The target is small ribosomal subunit protein uS9 from Novipirellula.

Target sequence: MVAVKKDKINGDALGTGRRKSSVARVRVRAGSGNVTINSKPLNEYFVNAQDQASIIATLDAVSLADQVDVLVRVGGGGMTGQSGAVRMGLARALVSYDETLHEPLREGSYLTRDSRMKERKKPGLRGARRGVQFSKR

Starting binder sequence: MEEEIERLLEIAVNIIFEKEERGEISEEEADDLIKYIAKQIEFLEENGRYEEAIEFLRSIIRELLQ

Structure prediction before any mutation:
């Protein structure tokens, strides 16, 4: 069960996400669509387009991408773990922002820890290339 | 039990980041502490030691509030 949390000073909706050794504190407030990670814009902090898109998709799923600002402090682990922590923390913060968002976020699998091999952008082509080593053995 | 672990972790993490924001610890110290805590919780959870994870977090929170 995701707890509804609000910051006592500013009223920001709060959510915490964890992925491996990464932990993110996510704040959501009414705004114009700015997403800031550790004081940097989203696309400067996470250079992988899939990580960026995954975070934005969470906002798009509830139609809030241009209506809220998101502020994140994330620590620990590596970039993959951090992006997962941020995504989970964001979904939880959105539920804290508006409890009616719980159902769509749950149904879209935004509140689950494992979003297996979905929406991956990789250089190269799957096929008879030497690079697909694992699947041959 | 996992809900209690997540609740206590959230409390500990908020205290740590507030200390950093007030200058009581450095950014590096906050990140190291977060990493340490998260690794400990992952280890205890993987070994089914959920009560120990809860007590670990409570001990951390008590220390942070001193």
């Amino acid at each position: 069960m995701v707890a509804v949390k609000k910051d006592k000073i500013n009223g920001d909706a709060l959510g915490t996400g964890r992925r491996k050794s990464s932990v993110a504190r996510v704040r959501v407030r009414a705004g114009s669509g700015n997403v800031t990670i550790n004081s940097k814009p989203l696309n400067e902090y996470f250079v992988n387009a899939q990580d960026q898109a995954s975070i934005i998709a969470t906002l798009d799923a509830v139609s809030l991408a241009d209506q809220v600002d998101v502020l994140v402090r994330v620590g620990g682990g590596g970039m993959t773990g951090q992006s997962g922590a941020v995504r989970m923390g964001l979904a939880r913060a959105l539920v804290s922002y508006d409890e009616t968002l719980h159902e769509p976020l749950r149904e879209g699998s935004y509140l689950t820890r494992d979003s297996r091999m979905k929406e991956r952008k990789k250089p190269g082509l799957r096929g008879a290339r030497r690079g697909v080593q694992f699947s041959k053995r | 039990m996992e809900e209690e672990i997540e609740r206590l972790l959230e409390i500990a993490v908020n205290i740590i980041f507030e200390k950093e924001e007030r200058g009581e610890i450095s950014e590096e110290e906050a990140d190291d502490l977060i990493k340490y805590i998260a690794k400990q919780i992952e280890f205890l959870e993987e070994n089914g030691r959920y009560e120990e994870a809860i007590e670990f977090l409570r001990s951390i929170i008590r220390e942070l509030l001193q």

Every structure and outcome here comes from computational prediction, and none is a laboratory measurement.

## Trial 1: positions 6, 17 and 45

The binder's Glu6 goes to Trp, Phe17 to Gly and Glu45 to Tyr. Predicted affinity falls sharply, so the starting design remains the incumbent, the best so far.

In that design, Glu6 forms salt bridges with the target's Arg18 and Arg92, and Glu45 with the same Arg18. Phe17 rests against the target's Arg25 and Arg73. The variant has no reliable placement, plausibly because it gives up both charge pairing and aromatic packing.

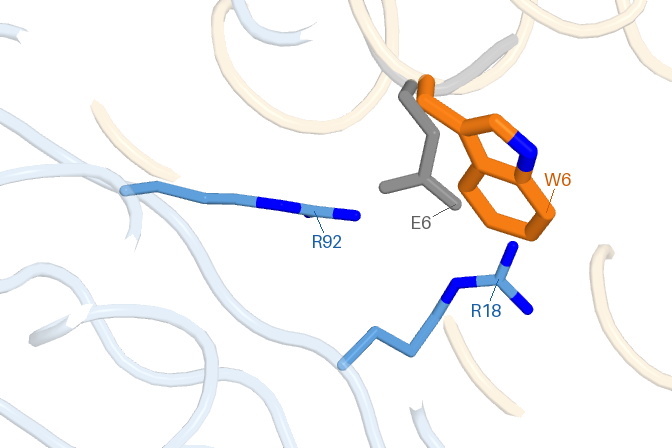
Glu6 to Trp, overlaid on the incumbent's pose near target Arg18 and Arg92, with the old side chain gray, the new one orange and target residues blue. These views use one predicted model apiece and draw its polar contacts as dashes; the text counts only contacts that most of the models share.

## Trial 2: positions 13 and 34

With Val13 to Tyr and Ile34 to Asn, predicted affinity falls steeply, and the edits are dropped.

The original residues, one on each binder helix, meet the target's Val23, and Ile34 also covers its Gly75. No dependable pose emerges for the variant. Tyrosine may crowd this nonpolar patch, while asparagine may be too polar for it.

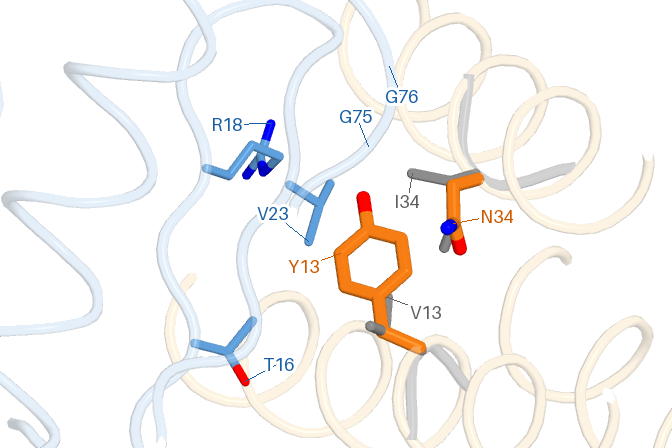
Val13 to Tyr and Ile34 to Asn, overlaid on the incumbent's pose near target Val23 and Gly75.

## Trial 3: positions 22, 27 and 42

Arg22 to Ala, Glu27 to Lys and Glu42 to Gln leave predicted affinity essentially level. The incumbent stays.

Position 22 has no lasting contact in either form, and position 27 only grazes the target. Gln42 keeps the packing on the target's Lys20 and adds a hydrogen bond to its Ser21 backbone. Extra contacts evidently need not improve a design.

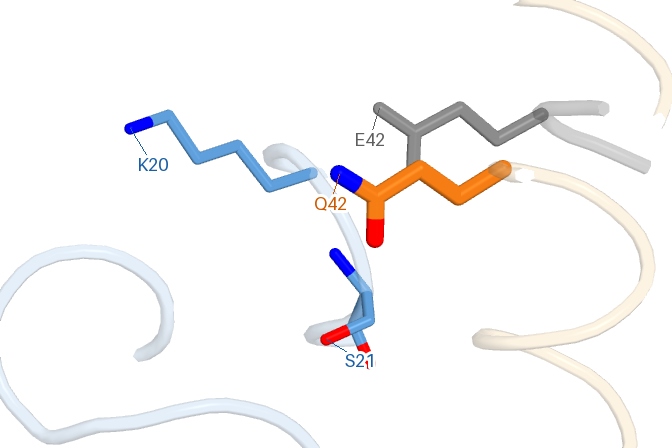
Glu42 to Gln beside target Lys20 and Ser21.

## Trial 4: positions 34 and 41

Ile34 to Met and Ile41 to Ser make predicted affinity fall, and neither is kept.

Met34 only brushes the target's Val23 and Gly75, where isoleucine packed, and Ser41 loses a faint contact with its Arg18. The binder shifts, gaining a salt bridge to the target's Arg27 but losing packing on its Lys5. A compact, branched side chain may fit position 34 better than a flexible one.

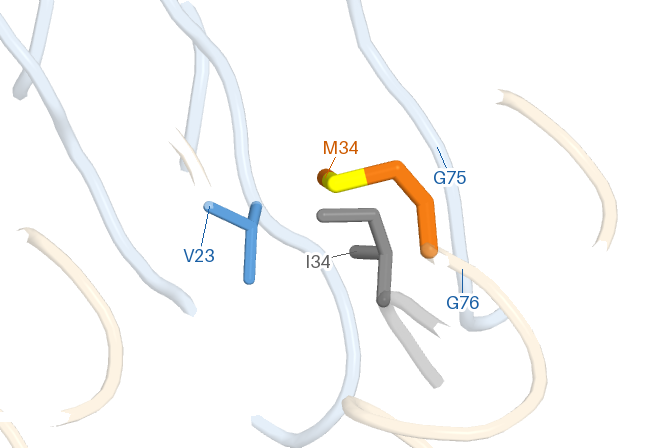
Ile34 to Met near target Val23, Gly75 and Gly76.

## Trial 5: positions 3, 17 and 20

This trial combines Glu3 to Gln, Phe17 to Leu and Glu20 to Ala. Predicted affinity falls a long way, and the incumbent stands.

Glu3 hydrogen-bonds to the backbone of the target's Met1, while Phe17 and Glu20 hold its Arg73 through packing and a salt bridge. The variant's position is uncertain. Leucine lacks a flat ring and alanine lacks charge, so a loosened grip on that arginine is a reasonable suspect.

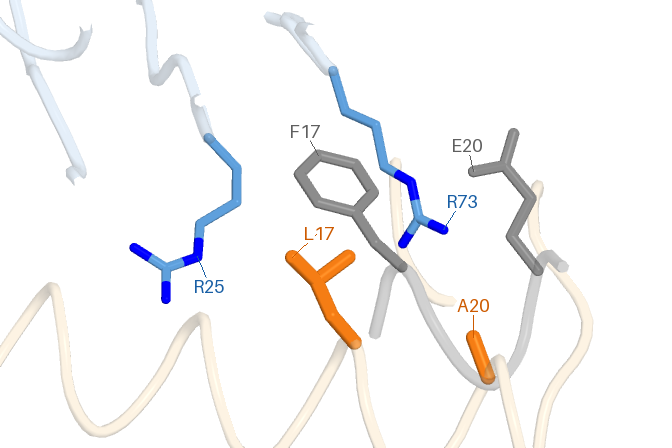
Phe17 to Leu and Glu20 to Ala with target Arg25 and Arg73.

## Trial 6: positions 42 and 45

After Glu42 to Thr and Glu45 to His, predicted affinity falls. Both edits are discarded.

Thr42 packs against the target's Lys20 and Ser21 and hydrogen-bonds to their backbone. However, the mostly neutral His45 cannot replace the salt bridge to its Arg18. Elsewhere, bridges to the target's Arg92 and Arg25 and packing on its Val23 disappear, apparently outweighing new contacts with its Arg25 and Arg27.

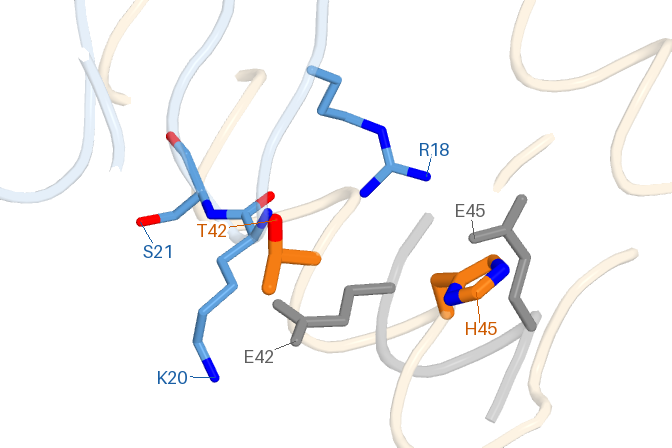
Glu42 to Thr and Glu45 to His near target Arg18, Lys20 and Ser21.

## Trial 7: positions 21 and 31

Glu21 to Asp and Asp31 to Tyr bring a large fall in predicted affinity, leaving the incumbent in place.

Glu21 pairs with the target's Arg25, and Asp31 with its Arg73. One edit shortens an acid, and the other trades an acid for a bulky neutral ring. With no credible pose for the variant, their effects cannot be separated.

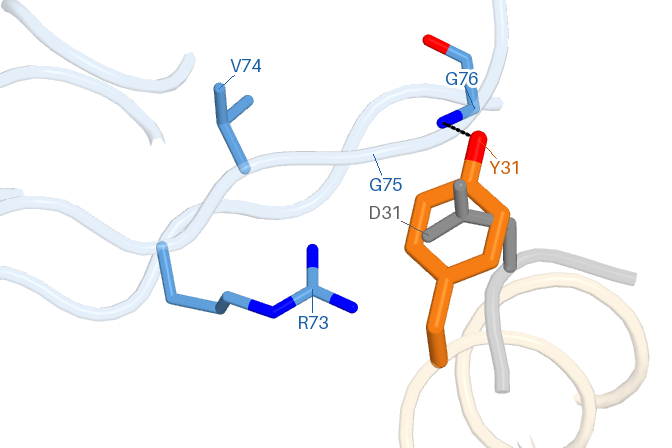
Asp31 to Tyr near target Arg73, Val74 and Gly75.

## Trial 8: positions 6 and 34

Glu6 becomes Phe and Ile34 becomes Val. Predicted affinity rises, and this variant is the new incumbent.

Phe6 gives up glutamate's salt bridges but packs against the target's Thr16, Arg18, Met88 and Arg92. Arginine offers a hydrocarbon stem and a flat head, both of which can suit a ring. Val34 preserves the packing on the target's Val23 and Gly75. The contacts point to Phe6, although the edits are not tested apart. Trp6 in trial 1 came with other disruptive candidates, so it says little about rings here.

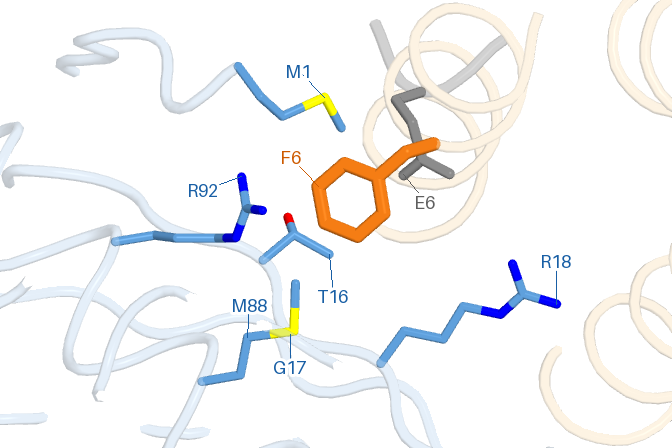
Glu6 to Phe among target Thr16, Arg18, Met88 and Arg92.

## Trial 9: positions 10 and 21

Predicted affinity falls heavily with Glu10 to Lys and Glu21 to Asp, so neither carries forward.

Lys10 still touches the target's Thr16 but loses the hydrogen bond to it and the salt bridge to its Lys5. The pose shifts, and binder residues 6 and 42 lose some packing. Asp21 still bridges to the target's Arg25 and also reaches its Arg27, making charge reversal at position 10 the likelier cause.

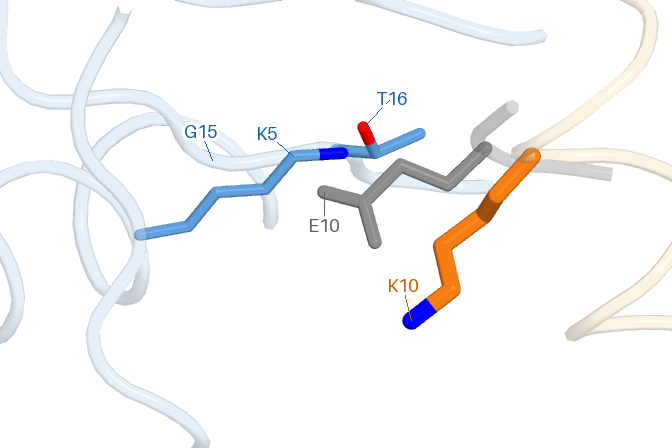
Glu10 to Lys near target Lys5 and Thr16.

## Trial 10: positions 38, 41 and 46

The edits are Ala38 to Met, Ile41 to Leu and Glu46 to Asp. Predicted affinity rises, and all three join the incumbent.

Alanine reached only the target's Ser21, whereas the longer methionine also spreads over its Arg18, Ser22 and Val23. Leu41 skims that arginine as isoleucine did, and position 46 stays out of steady contact. Filling space at position 38 probably explains the gain, despite lost packing by the binder's Lys35 and Glu42.

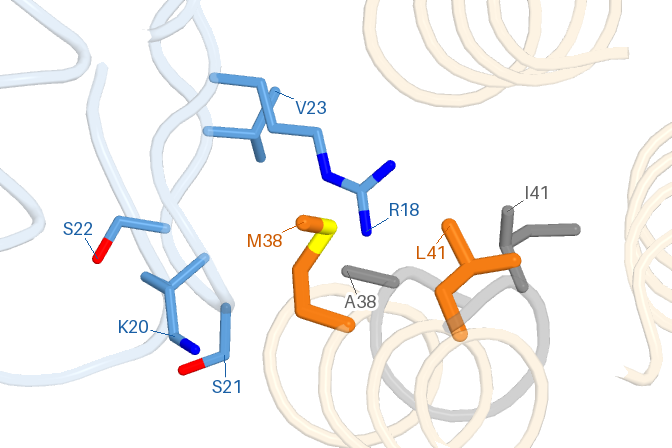
Ala38 to Met and Ile41 to Leu near target Arg18, Ser21, Ser22 and Val23.

## Trial 11: positions 18, 30 and 45

Glu18 to Asp, Ala30 to Met and Glu45 to Asn produce a steep fall in predicted affinity. The incumbent is unchanged.

Asp18 gains a salt bridge to the target's Arg25, but Asn45 loses the one to its Arg18, and Met30 makes only glancing contacts. As the binder moves, its Phe6 leaves the target's Met88 and Arg92, and its Asp31 unpairs from the target's Arg73. The lost charge at 45 or added bulk at 30 could be responsible.

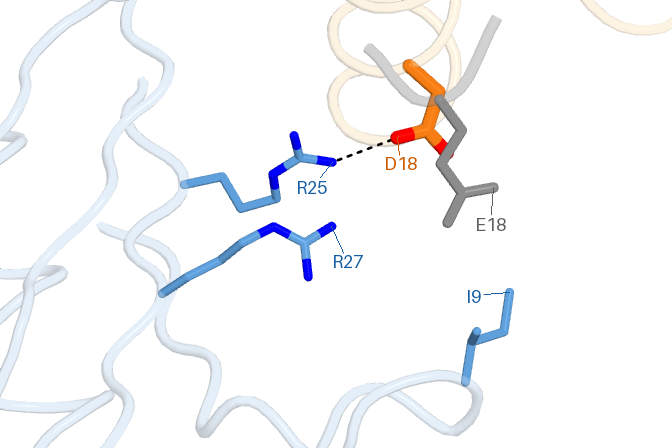
Glu18 to Asp near target Arg25 and Arg27.

## Trial 12: positions 6, 17 and 21

When Phe6 changes to Thr, Phe17 to Ala and Glu21 to Ile, predicted affinity falls sharply. The variant is set aside.

It has no trustworthy pose. The edits remove the ring beside the target's Arg18 and Arg92, the ring on its Arg25 and Arg73, and an acid now pairing with its Arg25 and Arg27. Small or aliphatic replacements probably cannot cover those losses.

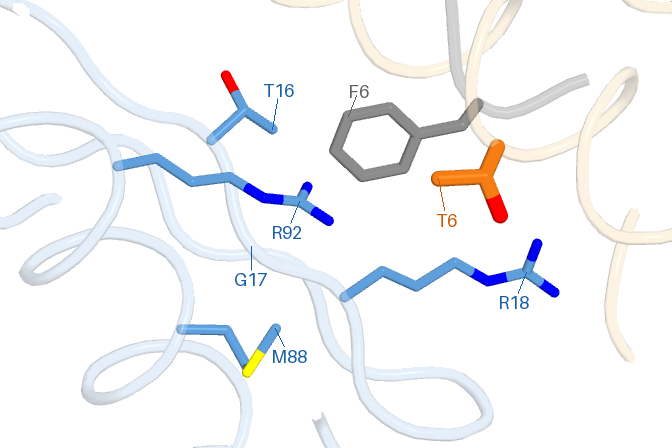
Phe6 to Thr near target Thr16, Arg18, Met88 and Arg92.

## Trial 13: positions 6 and 13

Phe6 to Glu and Val13 to Ser cause predicted affinity to fall, and the incumbent holds.

Glu6 recovers its salt bridge to the target's Arg92 but lacks the ring's broad packing. Ser13 still meets the target's Val23, though with less nonpolar surface. This fits a preference for Phe6, but the serine may contribute too.

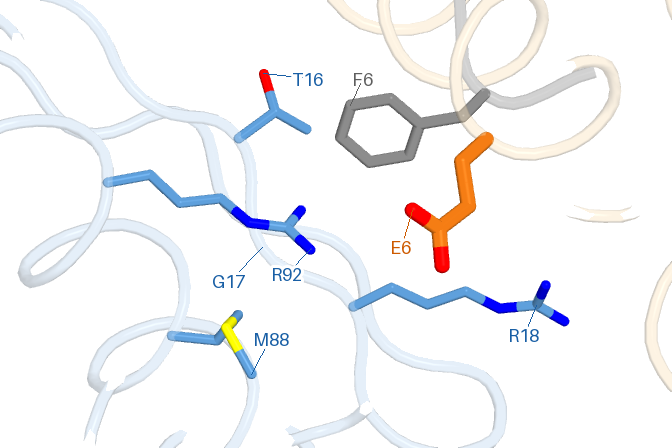
Phe6 to Glu near target Thr16, Arg18, Met88 and Arg92.

## Trial 14: positions 2 and 35

With Glu2 to Asp and Lys35 to Glu, predicted affinity falls. Neither edit is retained.

Glu2 forms a salt bridge with the target's Arg113, which the shorter aspartate scarcely reaches. Glu35 loses lysine's light touch on the target's Gly76. Added negative charge seems to offer little without a partner in reach.

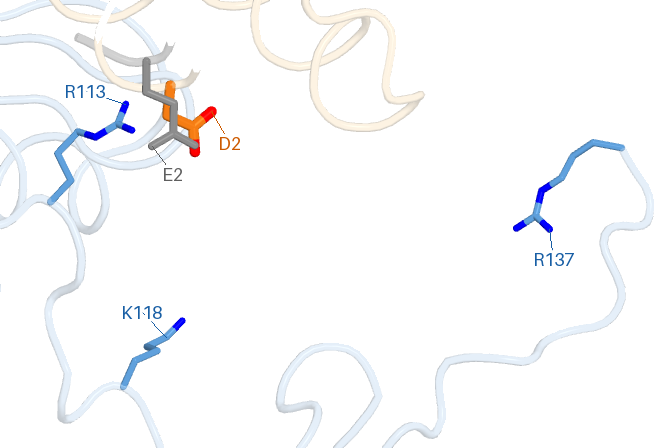
Glu2 to Asp near target Arg113.

## Trial 15: positions 6, 10 and 38

Phe6 goes to Ala, Glu10 to Phe and Met38 to Leu. The fall in predicted affinity is large, and the incumbent remains.

Ala6 makes no lasting contact. Phe10 packs along the target's Thr16, Gly17, Arg18 and Val23 but cannot hydrogen-bond to the threonine. Leu38 no longer reaches the target's Arg18, and the binder's Leu9 comes off its partner Val23. A ring at 10 apparently cannot offset these losses.

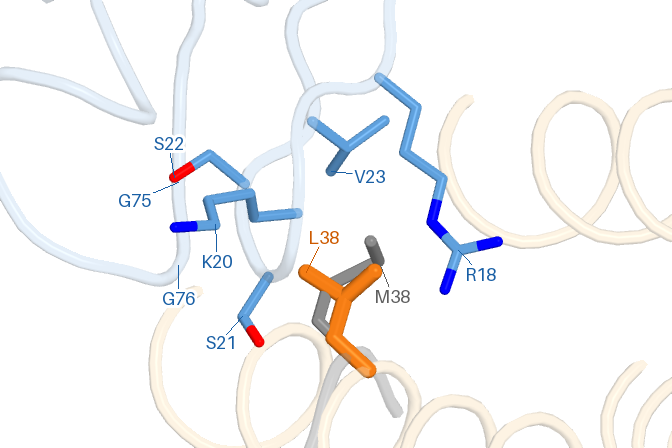
Met38 to Leu near target Arg18, Ser21, Ser22 and Val23.

## Trial 16: positions 17 and 34

Predicted affinity falls far with Phe17 to Asp and Val34 to Gln, and both are rejected.

The incumbent's Phe17 lies on the target's Arg25 and Arg73, and its Val34 on the target's Gly75. Aspartate could in principle pair with those arginines, yet no convincing pose results. These spots may need nonpolar cover more than polar partners.

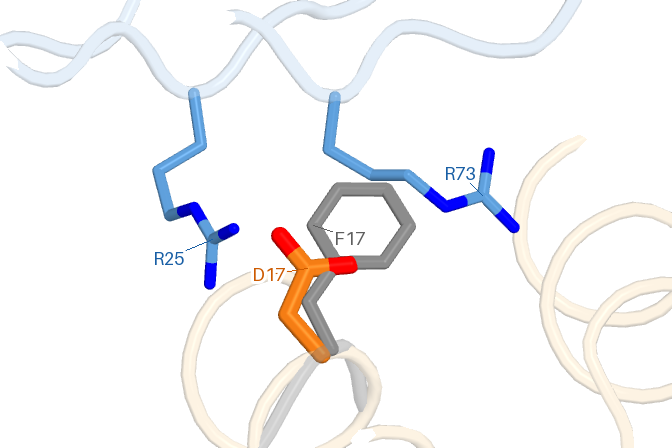
Phe17 to Asp, overlaid on the incumbent's pose beside target Arg25 and Arg73.

## Trial 17: positions 14 and 18

Asn14 to Asp and Glu18 to Asp make predicted affinity rise, giving a new incumbent.

Asn14 only grazed the target. Asp14, similar in size but charged, forms salt bridges with the target's Lys5 and Arg25. Asp18 also pairs with that arginine, where glutamate had no steady contact. These acids likely help by adding charge pairs while the packing stays intact. Asp18 made the same bridge in trial 11, which suggests that the accompanying edits caused that loss.

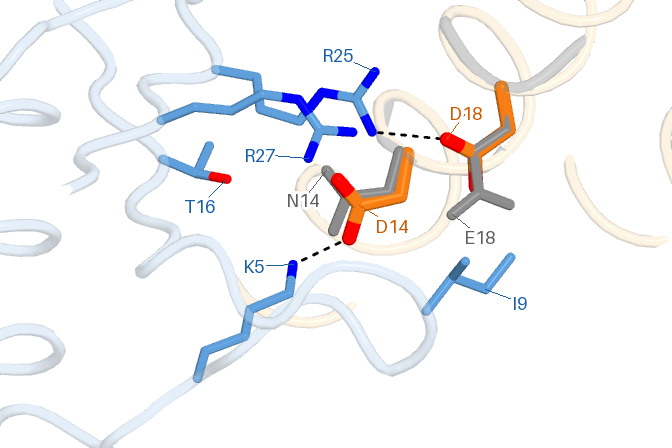
Asn14 to Asp and Glu18 to Asp near target Lys5, Arg25 and Arg27.

## Trial 18: positions 17, 31 and 41

Phe17 to Arg, Asp31 to Glu and Leu41 to Tyr send predicted affinity into a steep fall. The incumbent is kept.

The binder adopts a different pose. Arg17 moves from the target's Arg25 and Arg73 to its Gly77, Glu31 from its Arg73 to its Lys20, and Tyr41 from its Arg18 to its Thr16. Placing a positive charge among arginines may be what displaces it.

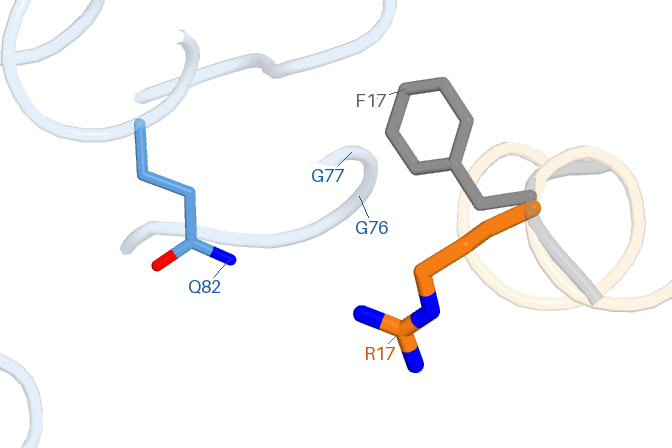
Phe17 to Arg, with the old binder overlaid on the new pose near target Gly76, Gly77 and Gln82.

## The final design

The best design is the one from trial 17. It carries Glu6 to Phe, Asn14 to Asp, Glu18 to Asp, Ile34 to Val, Ala38 to Met, Ile41 to Leu and Glu46 to Asp. Its predicted affinity is far above the starting design's, and its interface is modelled with confidence.

Final binder sequence: MEEEIFRLLEIAVDIIFDKEERGEISEEEADDLVKYIMKQLEFLEDNGRYEEAIEFLRSIIRELLQ

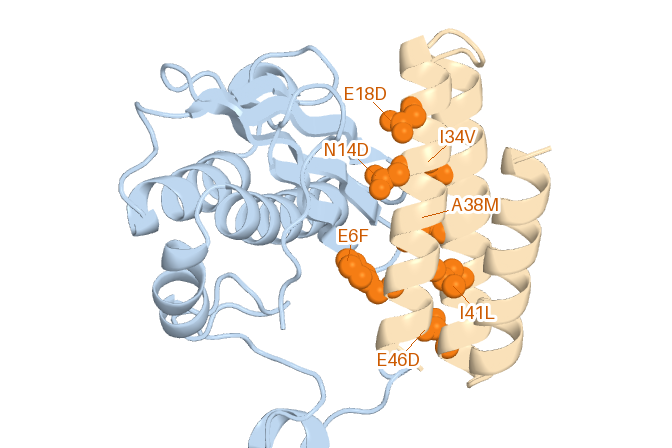
The final complex, with the target pale blue, the binder pale orange and side chains that differ from the start as orange spheres.

## What this target wants

The predictions favor nonpolar packing on the target's strands, surrounded by acids that meet its basic residues. Because edits came in groups, each position's preference is an inference.

For packing, they favor Phe6 against the target's Thr16, Arg18 and Arg92, and Phe17 against its Arg25 and Arg73. Compact nonpolar residues suit positions 13 and 34, over the target's Val23 and Gly75. Position 38 suits a long, flexible methionine, which joins the binder's Leu9 and Leu41 around the target's Arg18.

For charge, they favor acids at binder positions 10 and 14 for the target's Lys5, at 14, 18 and 21 for its Arg25, at 20 and 31 for its Arg73, and at 45 for its Arg18. Glu10 also hydrogen-bonds to the target's Thr16.

The predictions argue against replacing Phe17, shrinking Phe6, neutralizing or reversing the paired acids, and putting bulky or polar residues at 13 and 34. New contacts tend to bring little when established ones are lost or the binder is pushed out of its pose.